A tyrosine on a short β-strand is the only aromatic residue at this site on an AB hydrolase-1 domain-containing protein from the Terrabacteria group. Variants of a nanobody were modelled against the site, each compared with the best design so far, called the template. All structures and binding outcomes here were computed, not measured.

Target: MRTVISKDGTPIAFDQSGQGPALILVAGALCSRLSWSGPELAKLLAPYFTVYNYDRRGRGDSGDTRPYAVMREIEDIEVLIDEAGGSAYLYGHSSGLLLLLKQP

Starting nanobody: QVQLQESGGGLVQAGGSLRLSCAASGSGVSIYITGWYRQAPGKEREQVAGISSDGGTTYADSVKGRFTISRDNDTVYLQMNSLKPEDTAVYYCAALALSLGGPLLLRRYWGQGTQVTVSS

Co-folded model of the target and the binder:
């Protein structure tokens, strides 16, 4: 487990595994990085991708900074993008991925 | 594809002001955050300021109170006041954007950079 600091100072916990193009797993509602199929999915994808499985803010080993907003969570992913070298594919639970598609 | 066009760099005396502009556009993408980075010779590129699509702003401690980021439609501005020689760098516009056709790819896109030189 490693930690990066989001723009608002929130620590974001993640696991990194595998080799290849970067891929970030996005958990669904109410899930930590360990409480859904993320670890199993990371294992399956690790031969093909460098997989980043993170805790969304307020969950698991990540910090919790309020108020919540879609843009604050996108900023959390932004620091993971920087950790990953500037880009990553996104994959995961459809309810988690809607976070990115519902921007104002 | 994201297109970033910077302008407004140049030579200015210490204590002076410059305003940088970045026109950001893209097709098939959602742009979440646009901002400015800078890189002085022999140093790593560092964030200067950013503005999110909801209007939130961030600043490096070294520029707080002197620089102001703003947005008008697709153009992002960096007003740089009270410039110091240490602000001398190439300034890059950057955007964090998601490609929407096919696999979802989130990437930071970069402009070509504009030189800012502050003479003492």
């Amino acid at each position: 487990m490693r930690t990066v600091i989001s723009k608002d100072g929130t620590p974001i916990a993640f696991d990194q595994s595998g080799q290849g193009p970067a891929l970030i797993l996005v958990a669904g509602a109410l899930c930590s990085r360990l409480s859904w199929s993320g670890p199993e999915l990371a294992k399956l994808l690790a031969p093909y991708f460098t997989v980043y499985n993170y805790d969304r803010r307020g969950r698991g080993d990540s910090g919790d900074t309020r108020p919540y907003a879609v843009m604050r969570e996108i900023e959390d992913i932004e620091v993971l993008i920087d950790e990953a070298g500037g880009s990553a594919y996104l994959y995961g639970h459809s309810s988690g991925l809607l976070l990115l598609l519902k921007q104002p | 594809q994201v297109q970033l066009q910077e302008s407004g760099g140049g030579l200015v005396q210490a204590g002076g002001s410059l305003r940088l502009s970045c026109a950001a556009s893209g097709s098939g993408v959602s742009i979440y955050i646009t901002g400015w980075y800078r890189q002085a010779p022999g140093k790593e590129r560092e964030q200067v300021a950013g503005i999110s699509s909801d209007g939130g702003t961030t600043y490096a401690d070294s520029v707080k109170g002197r620089f102001t980021i703003s947005r008008d439609n697709d153009t992002v501005y960096l007003q740089m006041n009270s410039l110091k020689p240490e602000d001398t760098a190439v300034y890059y516009c950057a955007a964090l954007a998601l490609s929407l056709g096919g696999p979802l790819l989130l990437r930071r896109y970069w402009g070509q950079g504009t030189q800012v030189t502050v003479s003492s």

Residues are numbered sequentially along each chain, not by an antibody scheme. Initially, the binder's CDR3 ran alongside the target strand carrying Y89, while CDR1 and CDR2 met the helix bearing target M71.

## Trial 1: position 53

With S53→F in CDR2, the nanobody was predicted to bind more weakly. The serine had only grazed target M71 and Q103, whereas the ring lay against both and reached P104, as did binder Y32. However, framework Q47 lost its hydrogen bond to target K7, which may have outweighed the added packing.

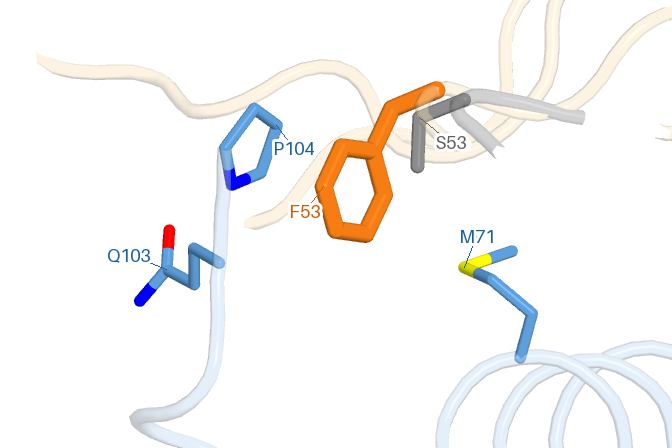
S53→F near target M71, Q103 and P104, with the old side chain gray, the new one orange and target residues blue. In every panel, a dashed line is a polar contact in that particular model; the description keeps to bonds found in a majority of the models.

## Trial 2: position 105

L105→F in CDR3 left the modelled interaction essentially unchanged. The ring kept leucine's contacts with target A88 and Y89 and added S87, apparently to no advantage. The template was retained.

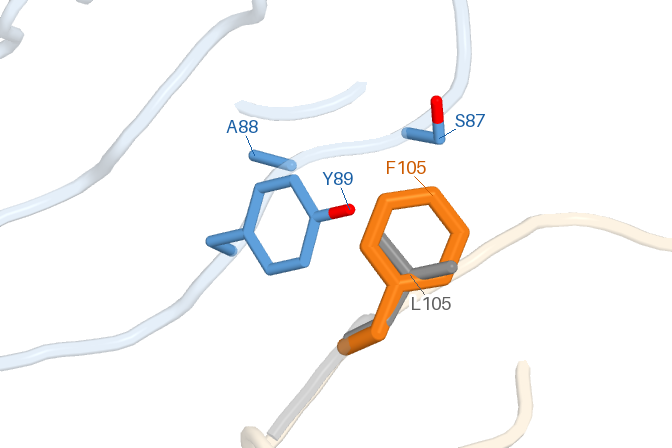
L105→F beside target S87, A88 and Y89.

## Trial 3: position 105

L105→P was predicted to bind far more weakly, with no reliable placement on the target. The flanking binder residues L104 and L106 had made backbone hydrogen bonds to target L90 and A88. Proline restricts the backbone and lacks an amide hydrogen, so it probably disrupted this strand pairing.

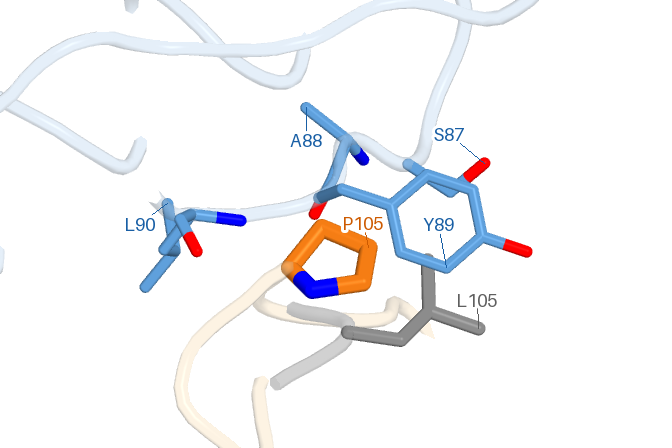
L105→P laid onto the earlier pose, with target S87, A88, Y89 and L90.

## Trial 4: positions 31, 52, 103 and 107

When I31→V, S52→G, P103→I and R107→N were combined, the modelled interaction got much weaker and the pose uncertain. Binder I31 and S52 had been marginal contacts, while P103 and R107 had rested on target Y89 and S87. Disturbed strand contacts are a possible cause, but no mutation was isolated.

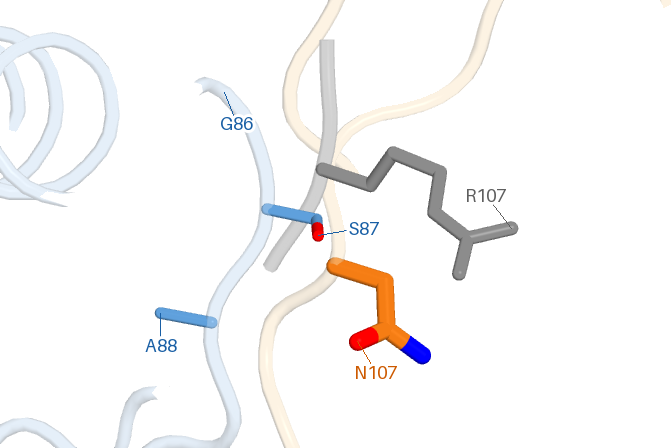
R107→N near target G86, S87 and A88.

## Trial 5: positions 31, 33, 105 and 108

The variant carrying I31→L, I33→T, L105→Y and R108→N was predicted to bind much more weakly and could not be placed confidently. Binder R108 had formed salt bridges with target E78 and D82, which neutral asparagine cannot replace. Altered packing against target M71 (position 33) or Y89 (position 105) could also have contributed.

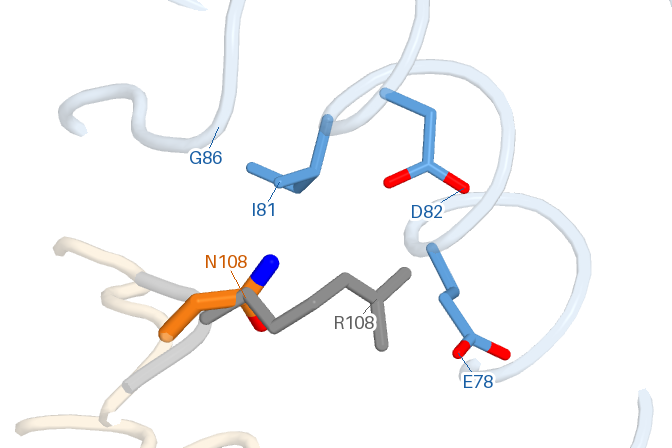
R108→N laid onto the earlier pose, with target E78, I81, D82 and G86.

## Trial 6: position 96

L96→Y in CDR3 greatly weakened the modelled interaction, leaving the binding mode unresolved. The leucine had sat against target E78 and I81 on the helix. A larger, more rigid tyrosine may not fit that space.

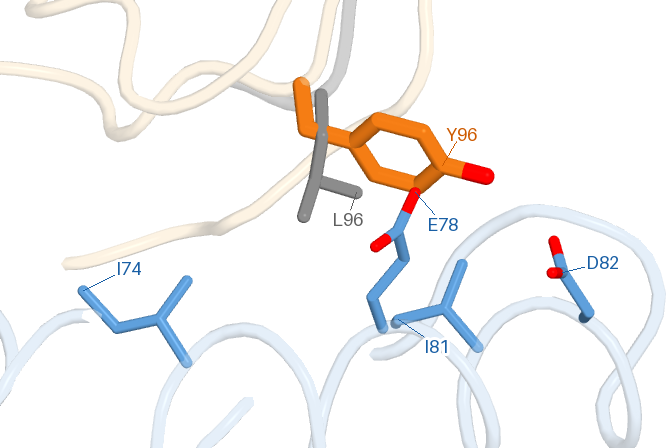
L96→Y laid onto the earlier pose, with target I74, E78, I81 and D82.

## Trial 7: positions 53, 54, 104 and 105

Together, S53→T, D54→P, L104→I and L105→V gave far weaker predicted binding and no dependable pose. Proline removed the charge with which binder D54 had paired with target R72, and the CDR3 mutations altered the segment beside target A88, Y89 and L90. Their effects could not be separated.

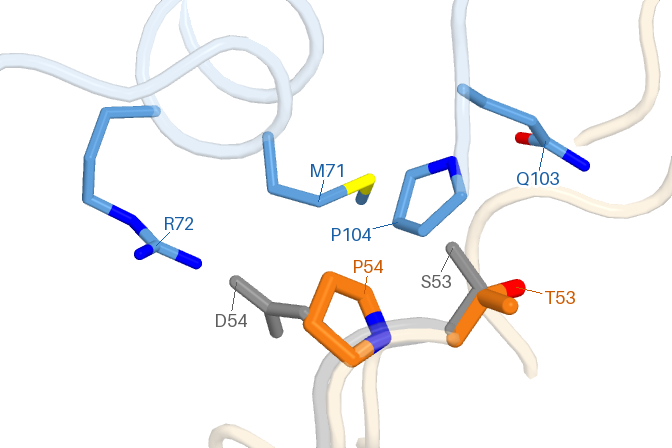
D54→P and S53→T laid onto the earlier pose, with target M71, R72, Q103 and P104.

## Trial 8: position 98

After L98→P, the modelled interaction got far weaker and the complex was poorly defined. The leucine had only brushed target L90, L100 and L101, so lost contacts hardly explain the result. Proline may instead have distorted CDR3.

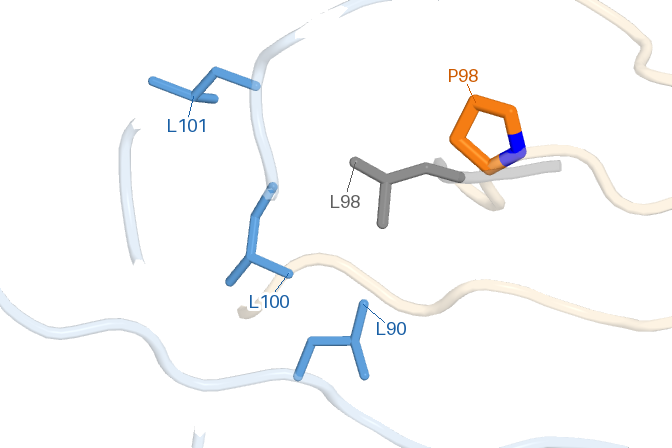
L98→P near target L90, L100 and L101.

## Trial 9: position 58

T58→R in CDR2 was predicted to bind more tightly and became the template. Threonine had made no consistent contact, but the longer arginine lay against target K7 and E75 and formed a salt bridge with E75. That pairing presumably outweighed repulsion from nearby target R72.

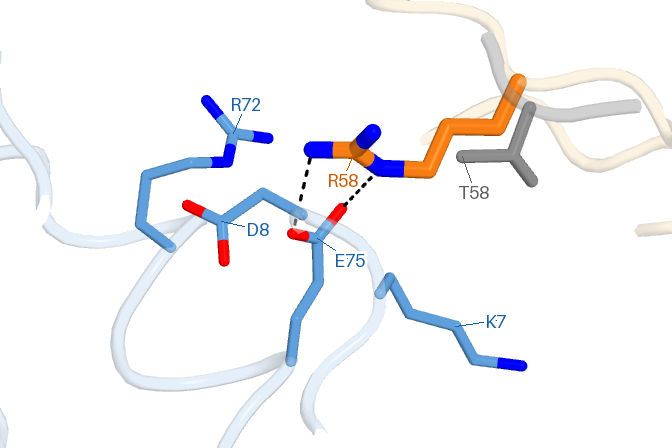
T58→R among target K7, D8, R72 and E75.

## Trial 10: position 105

L105→M made little difference to predicted binding and was not kept. Methionine stayed against target Y89 but lost leucine's contact with A88. As with phenylalanine, the position seemed to tolerate another sizeable hydrophobic side chain.

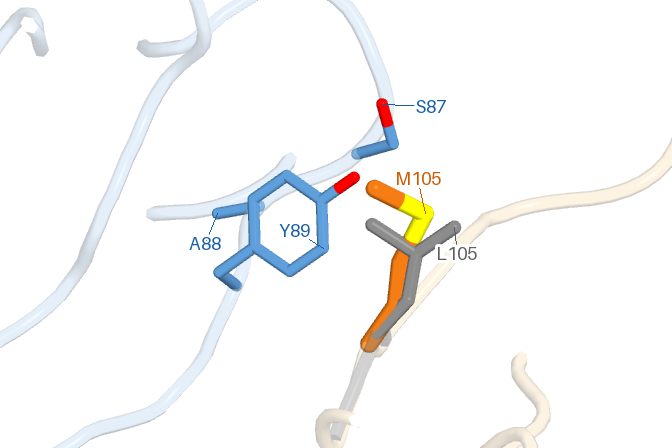
L105→M beside target S87, A88 and Y89.

## Trial 11: positions 32, 58, 96 and 105

Combining Y32→W, R58→Y, L96→M and L105→A made the modelled interaction much weaker, with no trustworthy pose. Binder Y32 had contacted target I74, L100 and Q103 and hydrogen-bonded to the L100 backbone, a fit tryptophan might not reproduce. The variant also lacked the charge facing target E75 and the bulk facing Y89, so the cause remained ambiguous.

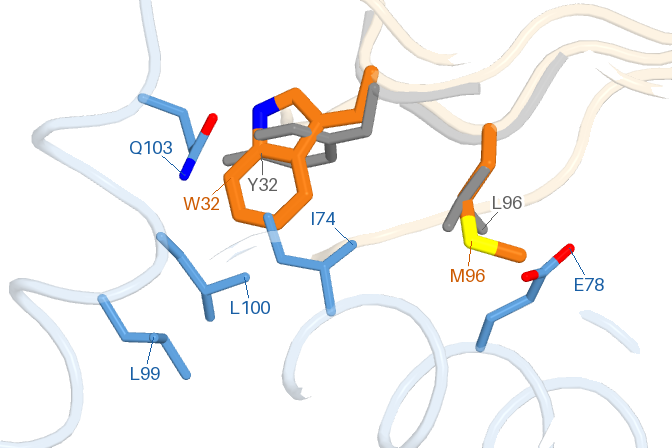
Y32→W and L96→M laid onto the earlier pose, with target I74, E78, L99, L100 and Q103.

## Trial 12: position 53

S53→F, now on the R58 template, left predicted binding about level and was not adopted. The ring turned glancing contacts with target M71, Q103 and P104 into closer packing. The difference from trial 1 suggests that its effect depended on the surrounding sequence.

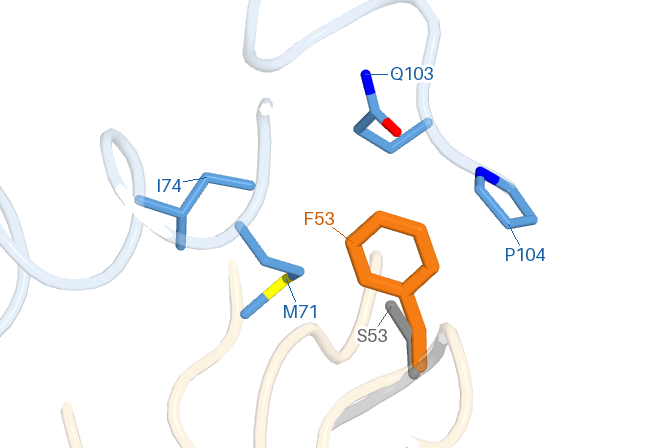
S53→F near target M71, I74, Q103 and P104.

## Trial 13: positions 32, 52, 96 and 104

With Y32→F, S52→D, L96→M and L104→D, the nanobody was predicted to bind far more weakly, and its position was uncertain. Phenylalanine lacked the hydroxyl that probably bonded to the target L100 backbone. The aspartates put charges where the binder had met hydrophobic target M71 and L90. Any of the mutations might have mattered.

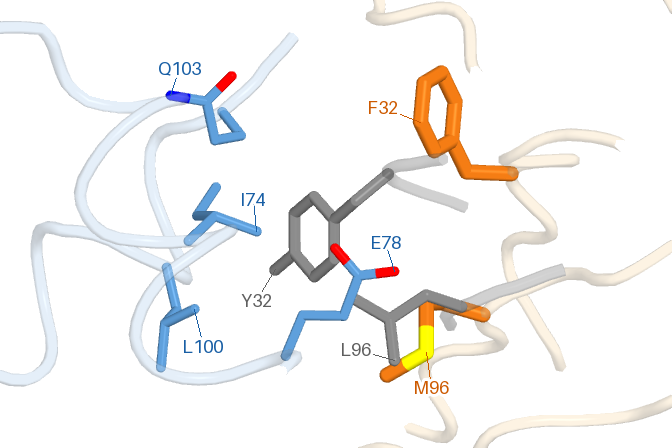
Y32→F and L96→M laid onto the earlier pose, with target I74, E78, L100 and Q103.

## Trial 14: position 106

L106→G sharply weakened the modelled interaction, and no convincing pose emerged. The leucine had nestled against target I77, I81 and L90, between helix and strand. Glycine probably left this hydrophobic patch unfilled and loosened the backbone that bonded to target A88.

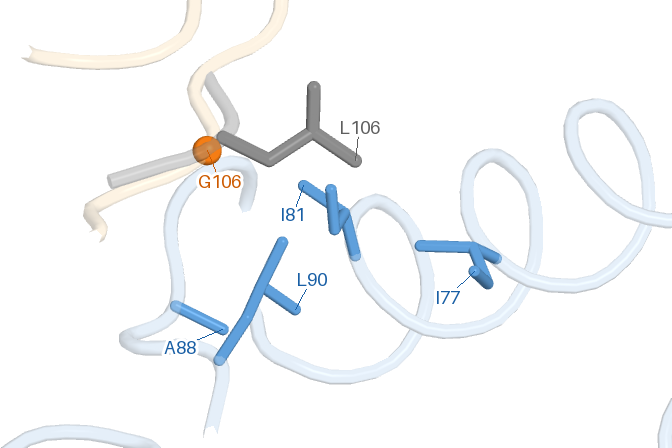
L106→G facing target I77, I81, A88 and L90.

## Trial 15: position 108

R108→S was predicted to bind much more weakly, without a reliable pose. The arginine, though close to positively charged target K7, had bridged to E78 and D82 and made a backbone hydrogen bond with G86. Serine, like asparagine in trial 5, is short and neutral, suggesting that the salt bridges were important.

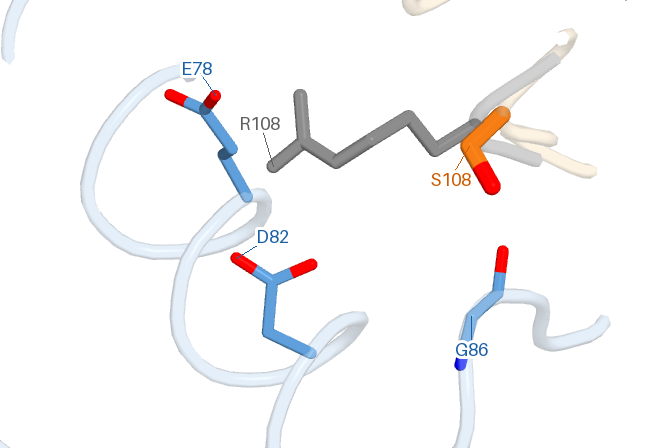
R108→S laid onto the earlier pose, with target E78, D82 and G86.

## Trial 16: positions 30, 53, 105 and 106

With S30→R, S53→F, L105→M and L106→I, the modelled interaction got stronger, and all four entered the template. Where serine had made no lasting contact, binder R30 lay against target L101 and hydrogen-bonded to the L101 and K102 backbone. F53 met target M71 and P104, and M105 covered A88 and Y89. I106 kept target I77, L90 and the A88 backbone bond but lost I81. Since F53 and M105 had each been neutral on this template, R30 was a plausible contributor, though it was never tested alone.

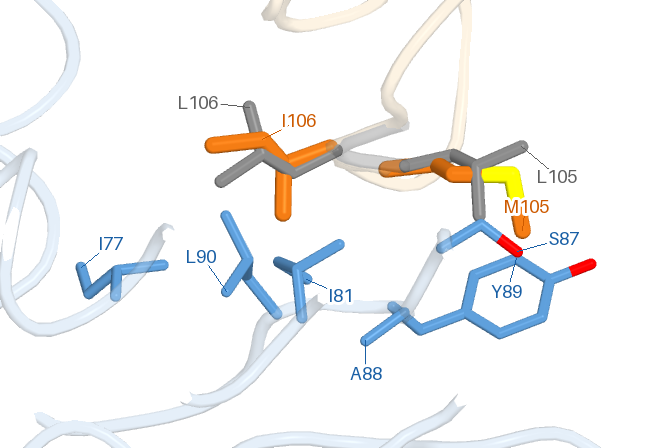
L106→I and L105→M beside target I77, I81, S87, A88, Y89 and L90.

## Trial 17: position 33

I33→K in CDR1 was predicted to bind more tightly and was kept. Isoleucine had touched target M71, whereas lysine lay along E78 and formed a salt bridge with it. Matching this acidic helix face was apparently worth more than the lost hydrophobic contact.

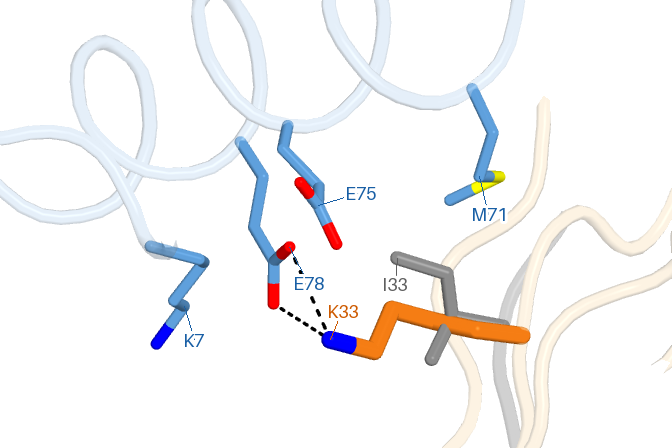
I33→K among target K7, M71, E75 and E78.

## The final design

The best design carried S30→R, I33→K, S53→F, T58→R, L105→M and L106→I. It was predicted to bind far more tightly than the starting nanobody, with a confidently modelled interface.

Final nanobody: QVQLQESGGGLVQAGGSLRLSCAASGSGVRIYKTGWYRQAPGKEREQVAGISFDGGTRYADSVKGRFTISRDNDTVYLQMNSLKPEDTAVYYCAALALSLGGPLMIRRYWGQGTQVTVSS

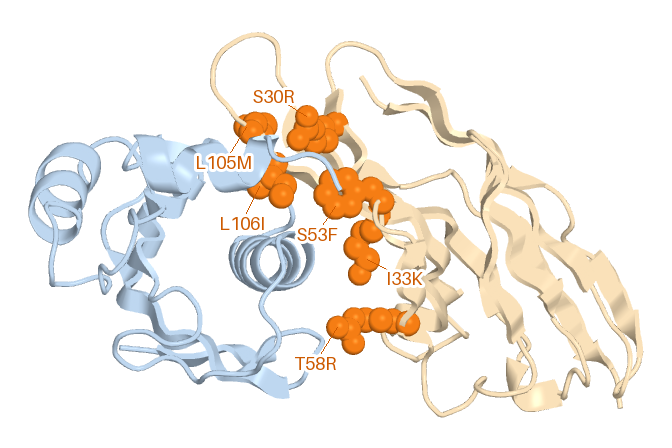
The final complex, with the target pale blue, the binder pale orange and side chains that differ from the start as orange spheres.

## What the target wants

The predictions favored long, positively charged side chains facing the acidic helix: binder R58 at target E75, K33 at E78, and R108 at E78 and D82. They also favored a CDR3 backbone paired with target G86, A88 and L90. Along it, position 106 suited leucine or isoleucine against target I77 and L90, while 105 accepted leucine, methionine or phenylalanine against Y89. Leucine was preferred to tyrosine at 96. Binder R30 and Y32 bonded to the backbone of the target's L100–K102 stretch, although neither was varied alone.

The models argued against proline at binder 98 or 105, glycine at 106, and short neutral residues at 108. Larger rings at 53 or 105 brought no predicted gain by themselves.